# Designing a minibinder against an Hfq-related RNA-binding protein

The target is an Hfq-related RNA-binding protein from an unclassified Chamaesiphon, and the sequence used here may be just one domain of it.

Target sequence: MSELDVNLPSTRQTQGSIKDKIEVSIKLLTGDVFVGRIVWQDPQCLFFTDTNDRKTLISRRAIAYIQYQ

The site lay mostly on the target's β-strands, including the stretch from Arg54 to Ser59 and a neighbouring surface around Trp40, Cys45 and Phe47. The binder was a 93-residue miniprotein that began without a reliably modelled pose.

Starting binder: SNIRLIVSPRELIEFVRSLASKIPGVSYEEFRRRVLAAKSEKEIRRLAIMLAKGQGVLEPDEDDEEAWSEDAKEIIEEFVEILKVFKEIILNQ

Predicted structure:
Amino acid sequence: MSELDVNLPSTRQTQGSIKDKIEVSIKLLTGDVFVGRIVWQDPQCLFFTDTNDRKTLISRRAIAYIQYQ
Amino acid sequence: SNIRLIVSPRELIEFVRSLASKIPGVSYEEFRRRVLAAKSEKEIRRLAIMLAKGQGVLEPDEDDEEAWSEDAKEIIEEFVEILKVFKEIILNQ
């Protein structure tokens, strides 16, 4: 099992967005876009809630990019 | 109430394994067995609470649901939904 590497800049940015409840946009490789906030993360996945309070567990491998506020 | 999944079944199992690995004194195999044996959402919720305690969302002795923060309640309900899907996946293997 991998662990989060808390020293990576990307991990620190995601941790900050979780703490501060920063709105993000997640673009999937399919082209789908999710707008909301990241609630929790682990090495393989993000747990995400959109602006309508719908929850999604998203594999990092499915993500094209994340735009932070 | 239903969670959307953009993960493979393998990735969901690994996510649950990662969460369960933080439960003191309980192996993933024992946790998995308890999920399979659960007969009600109430039993699944008790397992979700165990995950929350392992993650530090709740303290080990924090059992009064009326005193839980709204953030903790939300996370526990999310874990309930994840465990329901996890159970379906492992039943279908």

All structures and outcomes here were computed, so they are predictions of binding rather than measurements. Each trial mutated the running best and was compared with it.

## The binder's first strand, adjoining loop and helices

Trial 1 made Val7Glu in the loop after the binder's first strand, where the valine had no assignable contacts. It scored below the starting design and was dropped. The pose remained uncertain, leaving no structural explanation.

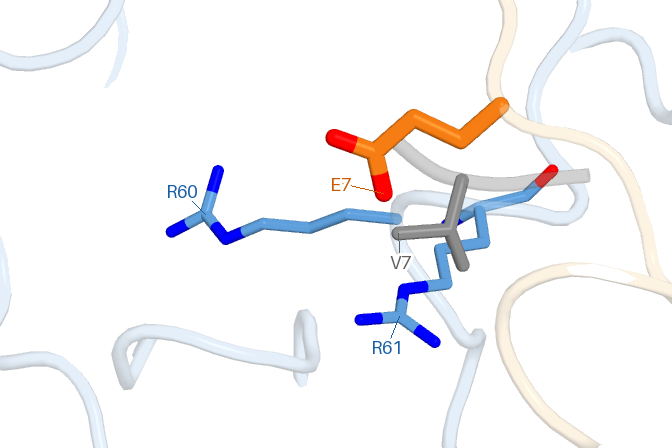
Val7Glu near target Arg60 and Arg61, with the old binder laid onto the new pose, the old side chain in gray, the new one in orange and target residues in blue. Here and below, any dashes link polar atoms that lie close in one sampled model; the text counts only contacts that most of the models share.

Trial 2 paired two charge-preserving mutations, Arg4Lys/Glu11Asp, in the first strand and first helix. Neither original residue had known partners. The pair ranked lower and still gave no dependable pose.

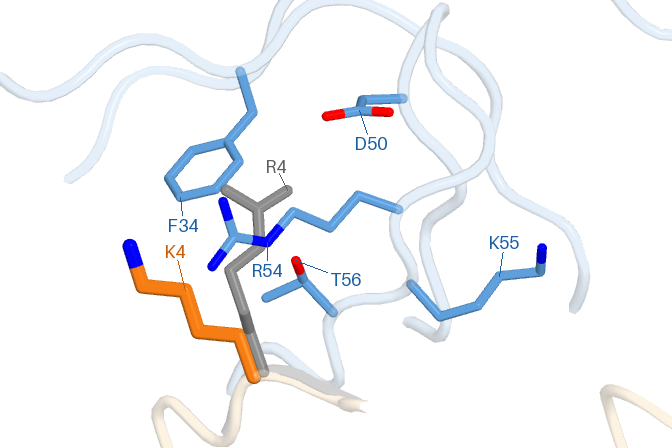
Arg4Lys with target Phe34, Asp50 and Arg54 to Thr56.

Trial 3 took Glu11Asp alone, shortening that acidic side chain by one carbon. This too scored below the start. Aspartate was therefore unfavorable by itself in this background, although the unresolved complex could not show why.

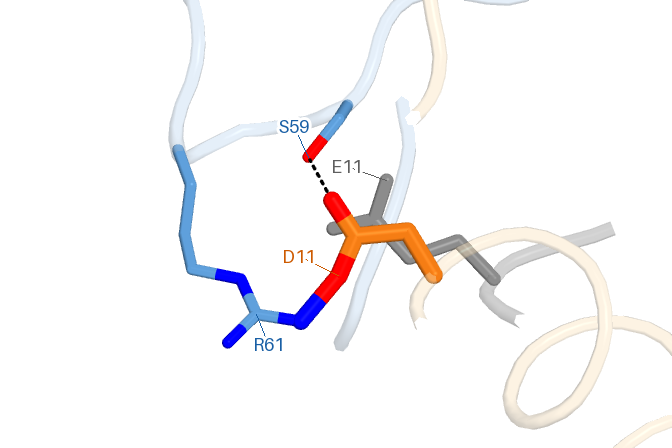
Glu11Asp with target Ser59 and Arg61.

In trial 4, Leu5Met/Leu12Phe replaced two leucines of unknown interface role, in the first strand and first helix. Predicted binding was impaired. No trustworthy placement emerged, and the two effects could not be separated.

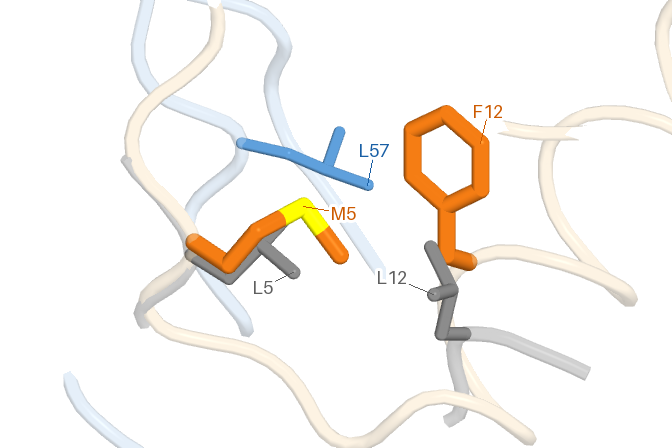
Leu5Met/Leu12Phe with target Leu57.

Trial 5, Arg4Tyr, exchanged the strand's still unplaced arginine for an aromatic ring. The design ranked lower, again without interpretable contacts.

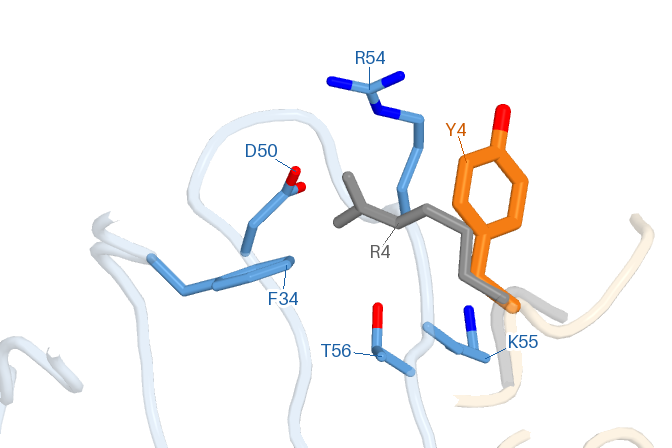
Arg4Tyr with target Phe34, Asp50 and Arg54 to Thr56.

Trial 6 combined Arg17Val/Glu74Lys, removing a positive charge from the first helix and reversing a negative one in the fourth. Neither had established partners. The result scored below the start, and with docking still uncertain, neither mutation could be singled out.

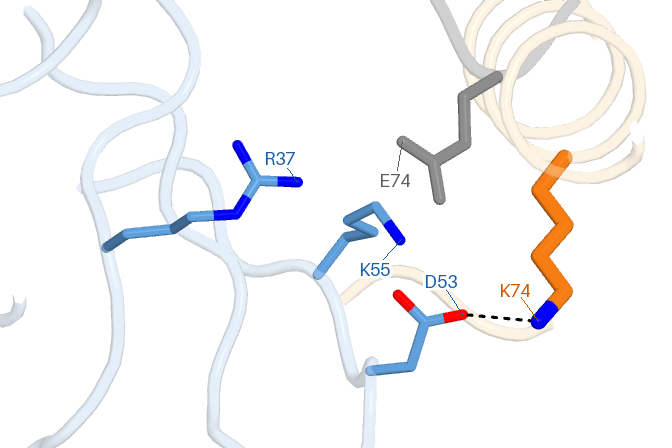
Glu74Lys with target Arg37, Asp53 and Lys55.

Trial 7 returned to the loop valine, whose contacts were still unknown, with Val7Met. The modelled interface improved greatly, and this became the running best. The binder now had a credible pose, with Met7 lying against target Cys45, Leu57 and Ser59. Methionine probably reached a largely nonpolar patch that valine was too short to fill and that suited charged glutamate poorly.

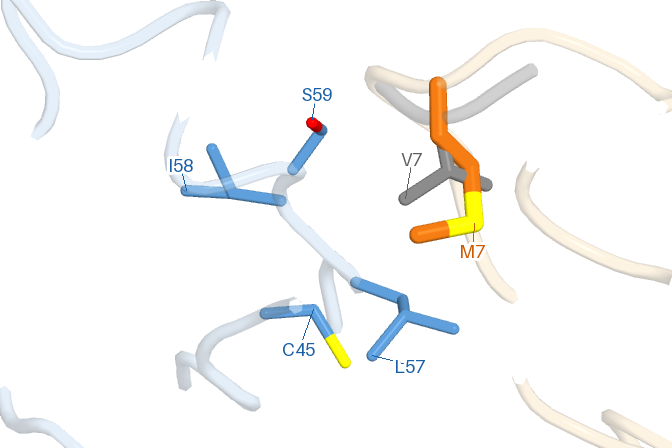
Val7Met with target Cys45 and Leu57 to Ser59.

## Around the target's Trp40, Phe47 and Leu57

Trial 8 made Phe15Gln in the binder's first helix. The phenylalanine had rested on target Trp40, Asp42, Cys45 and Leu57, with a backbone hydrogen bond to Gln44. The variant ranked far lower and was discarded.

Gln15 hydrogen-bonded to target Asp42 and kept Cys45, but lost Trp40 and Leu57. Elsewhere, binder Asp71 formed a salt bridge with target Lys21, and binder Glu78 met target Lys55. These additions apparently could not replace a buried aromatic ring, perhaps because polar groups must give up favorable interactions with water to pair at an interface.

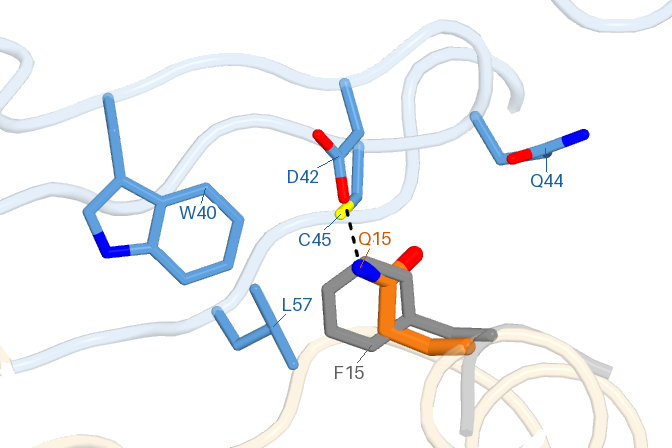
Phe15Gln with target Trp40, Asp42, Gln44, Cys45 and Leu57.

Trial 9 tested Ile3Leu just ahead of the binder's strand, where isoleucine had contacted target Phe47. It scored above the running best and was carried forward. Leu3 retained Phe47 and also reached target Lys55 and Thr56. Since the two side chains are isomers, shape was the likely cause: leucine branches farther from the backbone and seemed to fit this surface better.

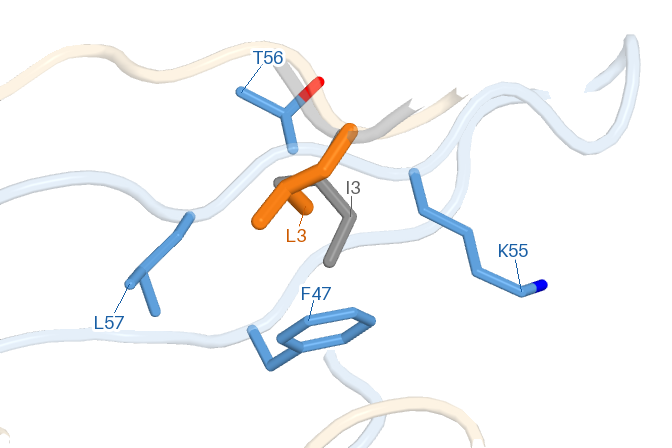
Ile3Leu with target Phe47 and Lys55 to Leu57.

## The binder's first and fourth helices and the strand pairing

Trial 10 introduced Glu11Val/Glu78Met. Glu11 had hydrogen-bonded to target Ser59, while Glu78, in the fourth helix, had hydrogen-bonded to target Trp40 and leaned on Phe47. The ranking was essentially unchanged, and the pair was not kept.

Both hydrogen bonds disappeared. Val11 only grazed target Arg61, whereas Met78 packed against target Val39, Phe47 and Lys55. Binder Gln55, Asp71 and Glu74 gained contacts, while binder Leu3, Met7 and Phe15 each lost some. Gains and losses may have cancelled, so neither mutation could be called neutral on its own.

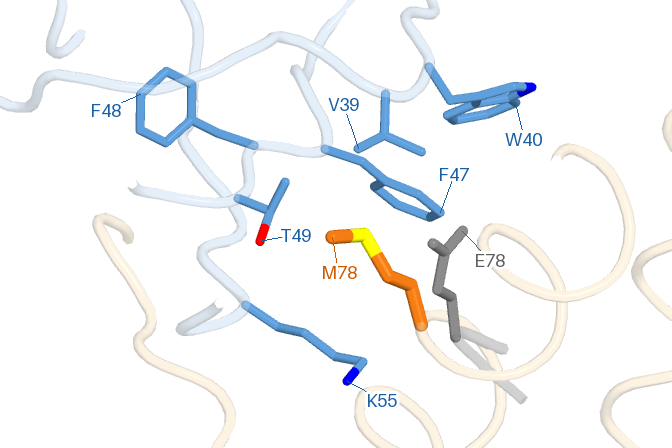
Glu78Met with target Val39, Trp40, Phe47 to Thr49 and Lys55.

Trial 11 made Arg4Gln/Glu11Asn. Arg4 had lain against target Phe34, Arg54 and Thr56, its backbone pairing with Lys55 and Leu57, and Glu11 had its hydrogen bond to target Ser59. The modelled interface deteriorated sharply.

Gln4 preserved the backbone pairing and Thr56 contact but lost Phe34 and Arg54. Asn11 merely brushed target Gln44, Ser59 and Arg61, while binder Ser18 gained a hydrogen bond to Gln44. With both mutated positions losing interactions, this trial alone could not apportion the drop.

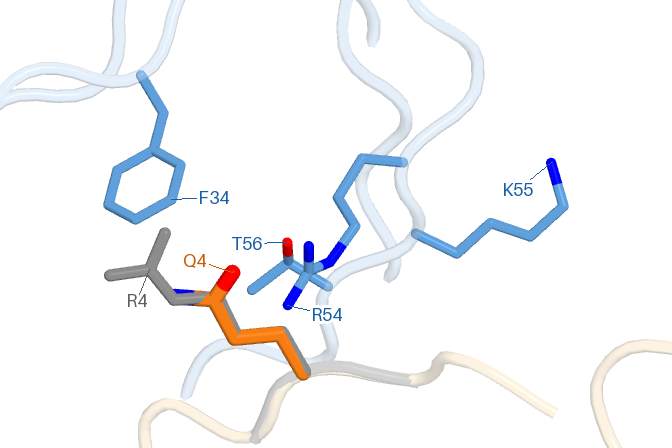
Arg4Gln with target Phe34 and Arg54 to Thr56.

In trial 12, Ile82Phe enlarged a fourth-helix residue that sat against target Trp40, Phe47 and Leu57. It scored far below the running best. Phe82 touched the same partners, but binder Leu3 lost target Thr56, and binder Glu78 lost its hydrogen bond to target Trp40 while gaining contact with Lys55. The ring was probably too bulky for a space that isoleucine already filled, and disturbed its neighbours.

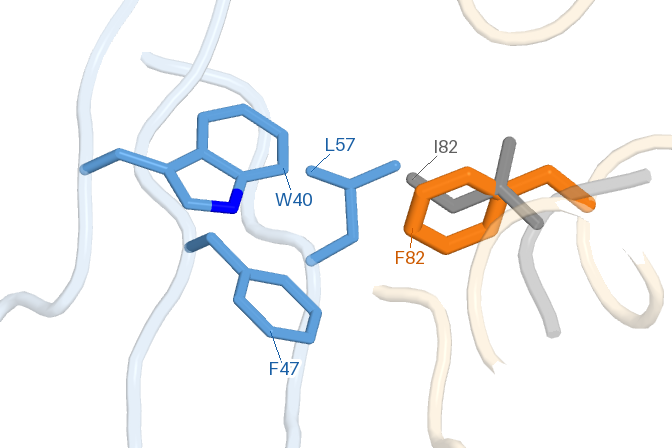
Ile82Phe with target Trp40, Phe47 and Leu57.

Trial 13, Glu14Asn, changed a first-helix residue that only skimmed target Gln44. Predicted binding hardly moved, and the mutation was left out. Asn14 was equally peripheral, and a new hydrogen bond from binder Ser18 to target Gln44 brought no evident benefit.

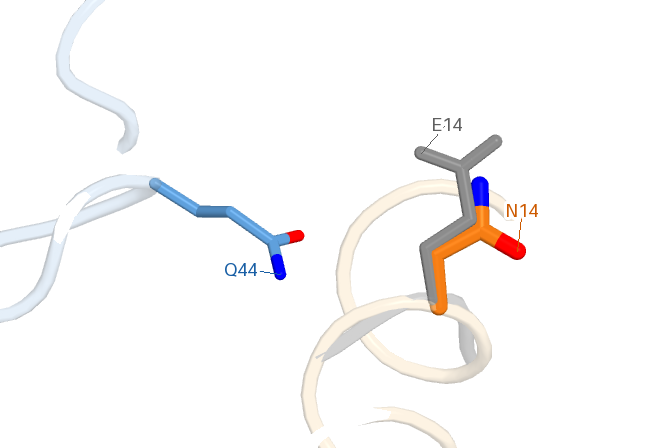
Glu14Asn with target Gln44.

Trial 14 made Phe79Ile in the fourth helix, where the ring had lightly touched target Trp40. The design ranked lower. Ile79 had no persistent target contact, so either that light touch mattered or the phenylalanine helped support the binder's own helix packing.

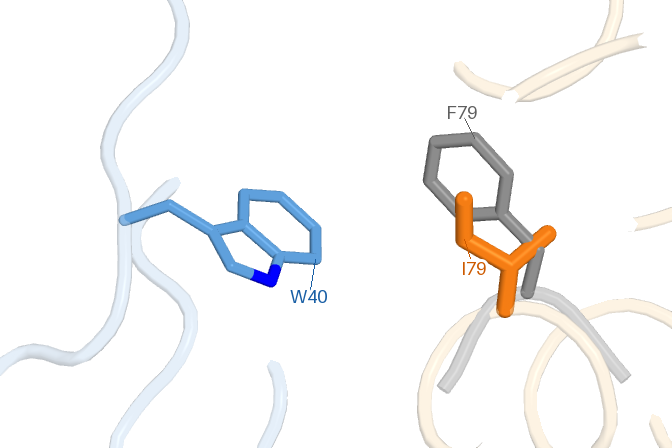
Phe79Ile with target Trp40.

Trial 15 isolated Glu11Asn, replacing the hydrogen-bond partner of target Ser59. It ranked far lower, showing that this mutation could produce a large drop without Arg4Gln. The shorter, neutral Asn11 made only glancing contact with target Ser59 and Arg61.

Losing the bond, and a negative charge near Arg61, may have contributed. However, valine had also lost both in trial 10 without a net penalty. Met78 may have compensated there, or asparagine's poor fit to helices may have added a cost here.

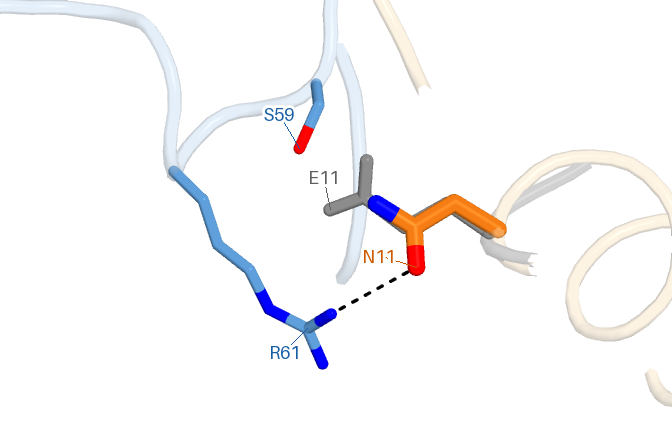
Glu11Asn with target Ser59 and Arg61.

Trial 16 combined Tyr28Phe/Glu78Ser. Tyr28, in the second helix, had no lasting target contact, while Glu78 had hydrogen-bonded to target Trp40 and rested on Phe47. The modelled interface improved, and both mutations joined the running best.

Phe28 stayed off the interface, and Ser78 kept both of glutamate's interactions. Binder Leu3 gained target Leu57 as binder Phe15 lost it. Binder Asp71 formed a salt bridge with target Lys21, and binder Glu74 reached target Val39. The smaller serine may have let the helix settle more comfortably, but an indirect contribution from Phe28 could not be excluded.

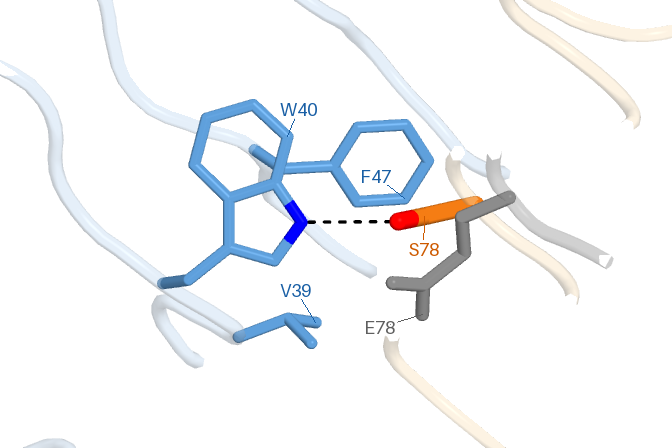
Glu78Ser with target Val39, Trp40 and Phe47.

## The strand edge and a binder loop

Trial 17 tried Arg4Lys alone. Arginine had paired through its backbone with target Lys55 and Leu57, packed against Phe34 and Thr56, and sat near the similarly charged Arg54. The variant scored about level with the running best and was not adopted. Lysine kept the pairing and packing without the close approach to Arg54, suggesting that either long, basic side chain served and that the repulsion cost little.

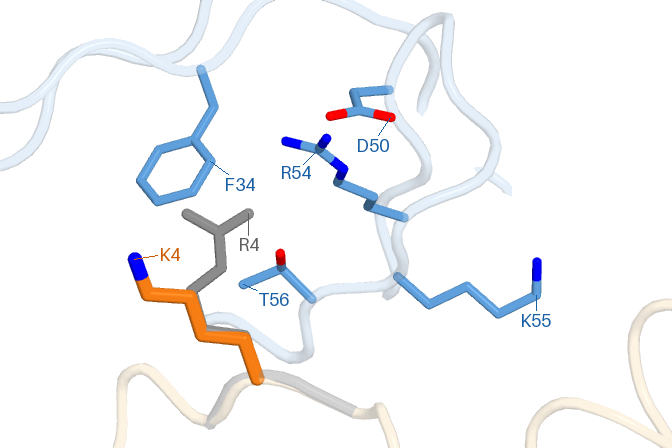
Arg4Lys with target Phe34, Asp50 and Arg54 to Thr56.

Trial 18 made Val57Ile in a binder loop with no consistent target contact. It ranked about the same and was not retained. Isoleucine also stayed clear of the target, as might be expected for one extra carbon away from the interface.

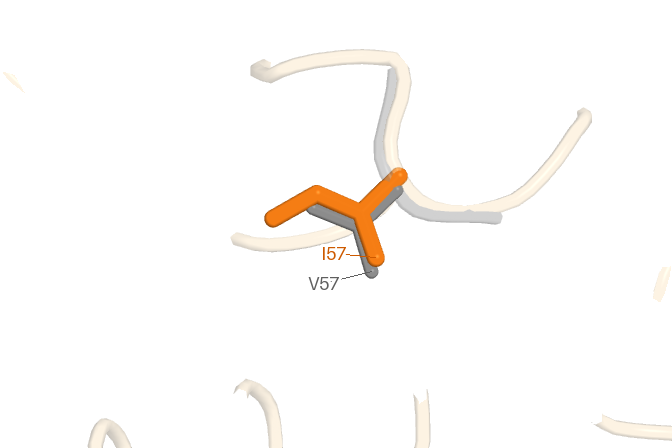
Val57Ile, with no target residue close enough to be drawn.

## What this target wants from a binder

The overall best was the design from trial 16, carrying Ile3Leu/Val7Met/Tyr28Phe/Glu78Ser. It ranked far higher than the start and had a confidently predicted interface.

Final binder: SNLRLIMSPRELIEFVRSLASKIPGVSFEEFRRRVLAAKSEKEIRRLAIMLAKGQGVLEPDEDDEEAWSEDAKEIIESFVEILKVFKEIILNQ

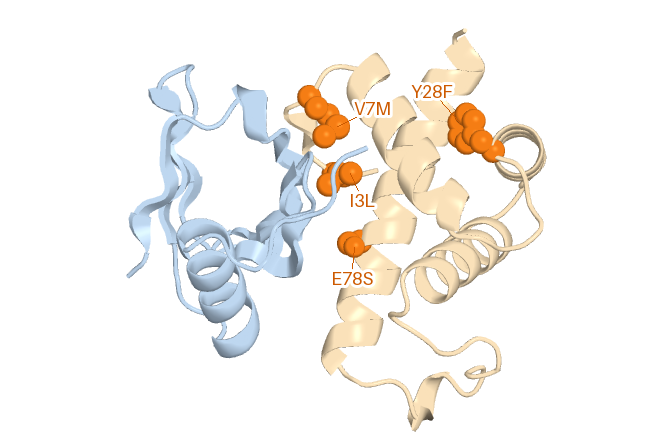
The whole final complex, with the target in pale blue, the binder in pale orange and side chains that differ from the start as orange spheres.

The predictions favored a binder strand running along the target's strand edge, with the backbones of binder Arg4 and Ile6 hydrogen-bonded to target Lys55, Leu57 and Ser59. Binder Leu5 covered target Leu57, and binder Ile6 met target Leu28, Phe34 and Ile58, though Ile6 was never varied. Around this strand, the preferred binder residues were leucine at 3, arginine or lysine at 4, and above all methionine at 7.

On the face around target Trp40, the predictions favored well-fitted hydrophobic side chains, with binder phenylalanines at 15 and 79 and isoleucine at 82, accompanied by the untested Ile75. Glutamate was the best-supported choice at binder position 11, facing target Ser59. Serine suited position 78, although it was only tested together with Phe28. At the rim, binder Asp71 and Glu74 formed salt bridges with target Lys21 and Arg37, but the Asp71 bridge also appeared in a much poorer design and was no guarantee of improvement.

The predictions argued against glutamate at binder position 7, shorter polar residues at 11, glutamine at 15, isoleucine at 79 and a bulky ring at 82. Overall, they favored nonpolar side chains of the right length and shape around the paired strands, and extra polar contacts did not make up for disrupting that fit.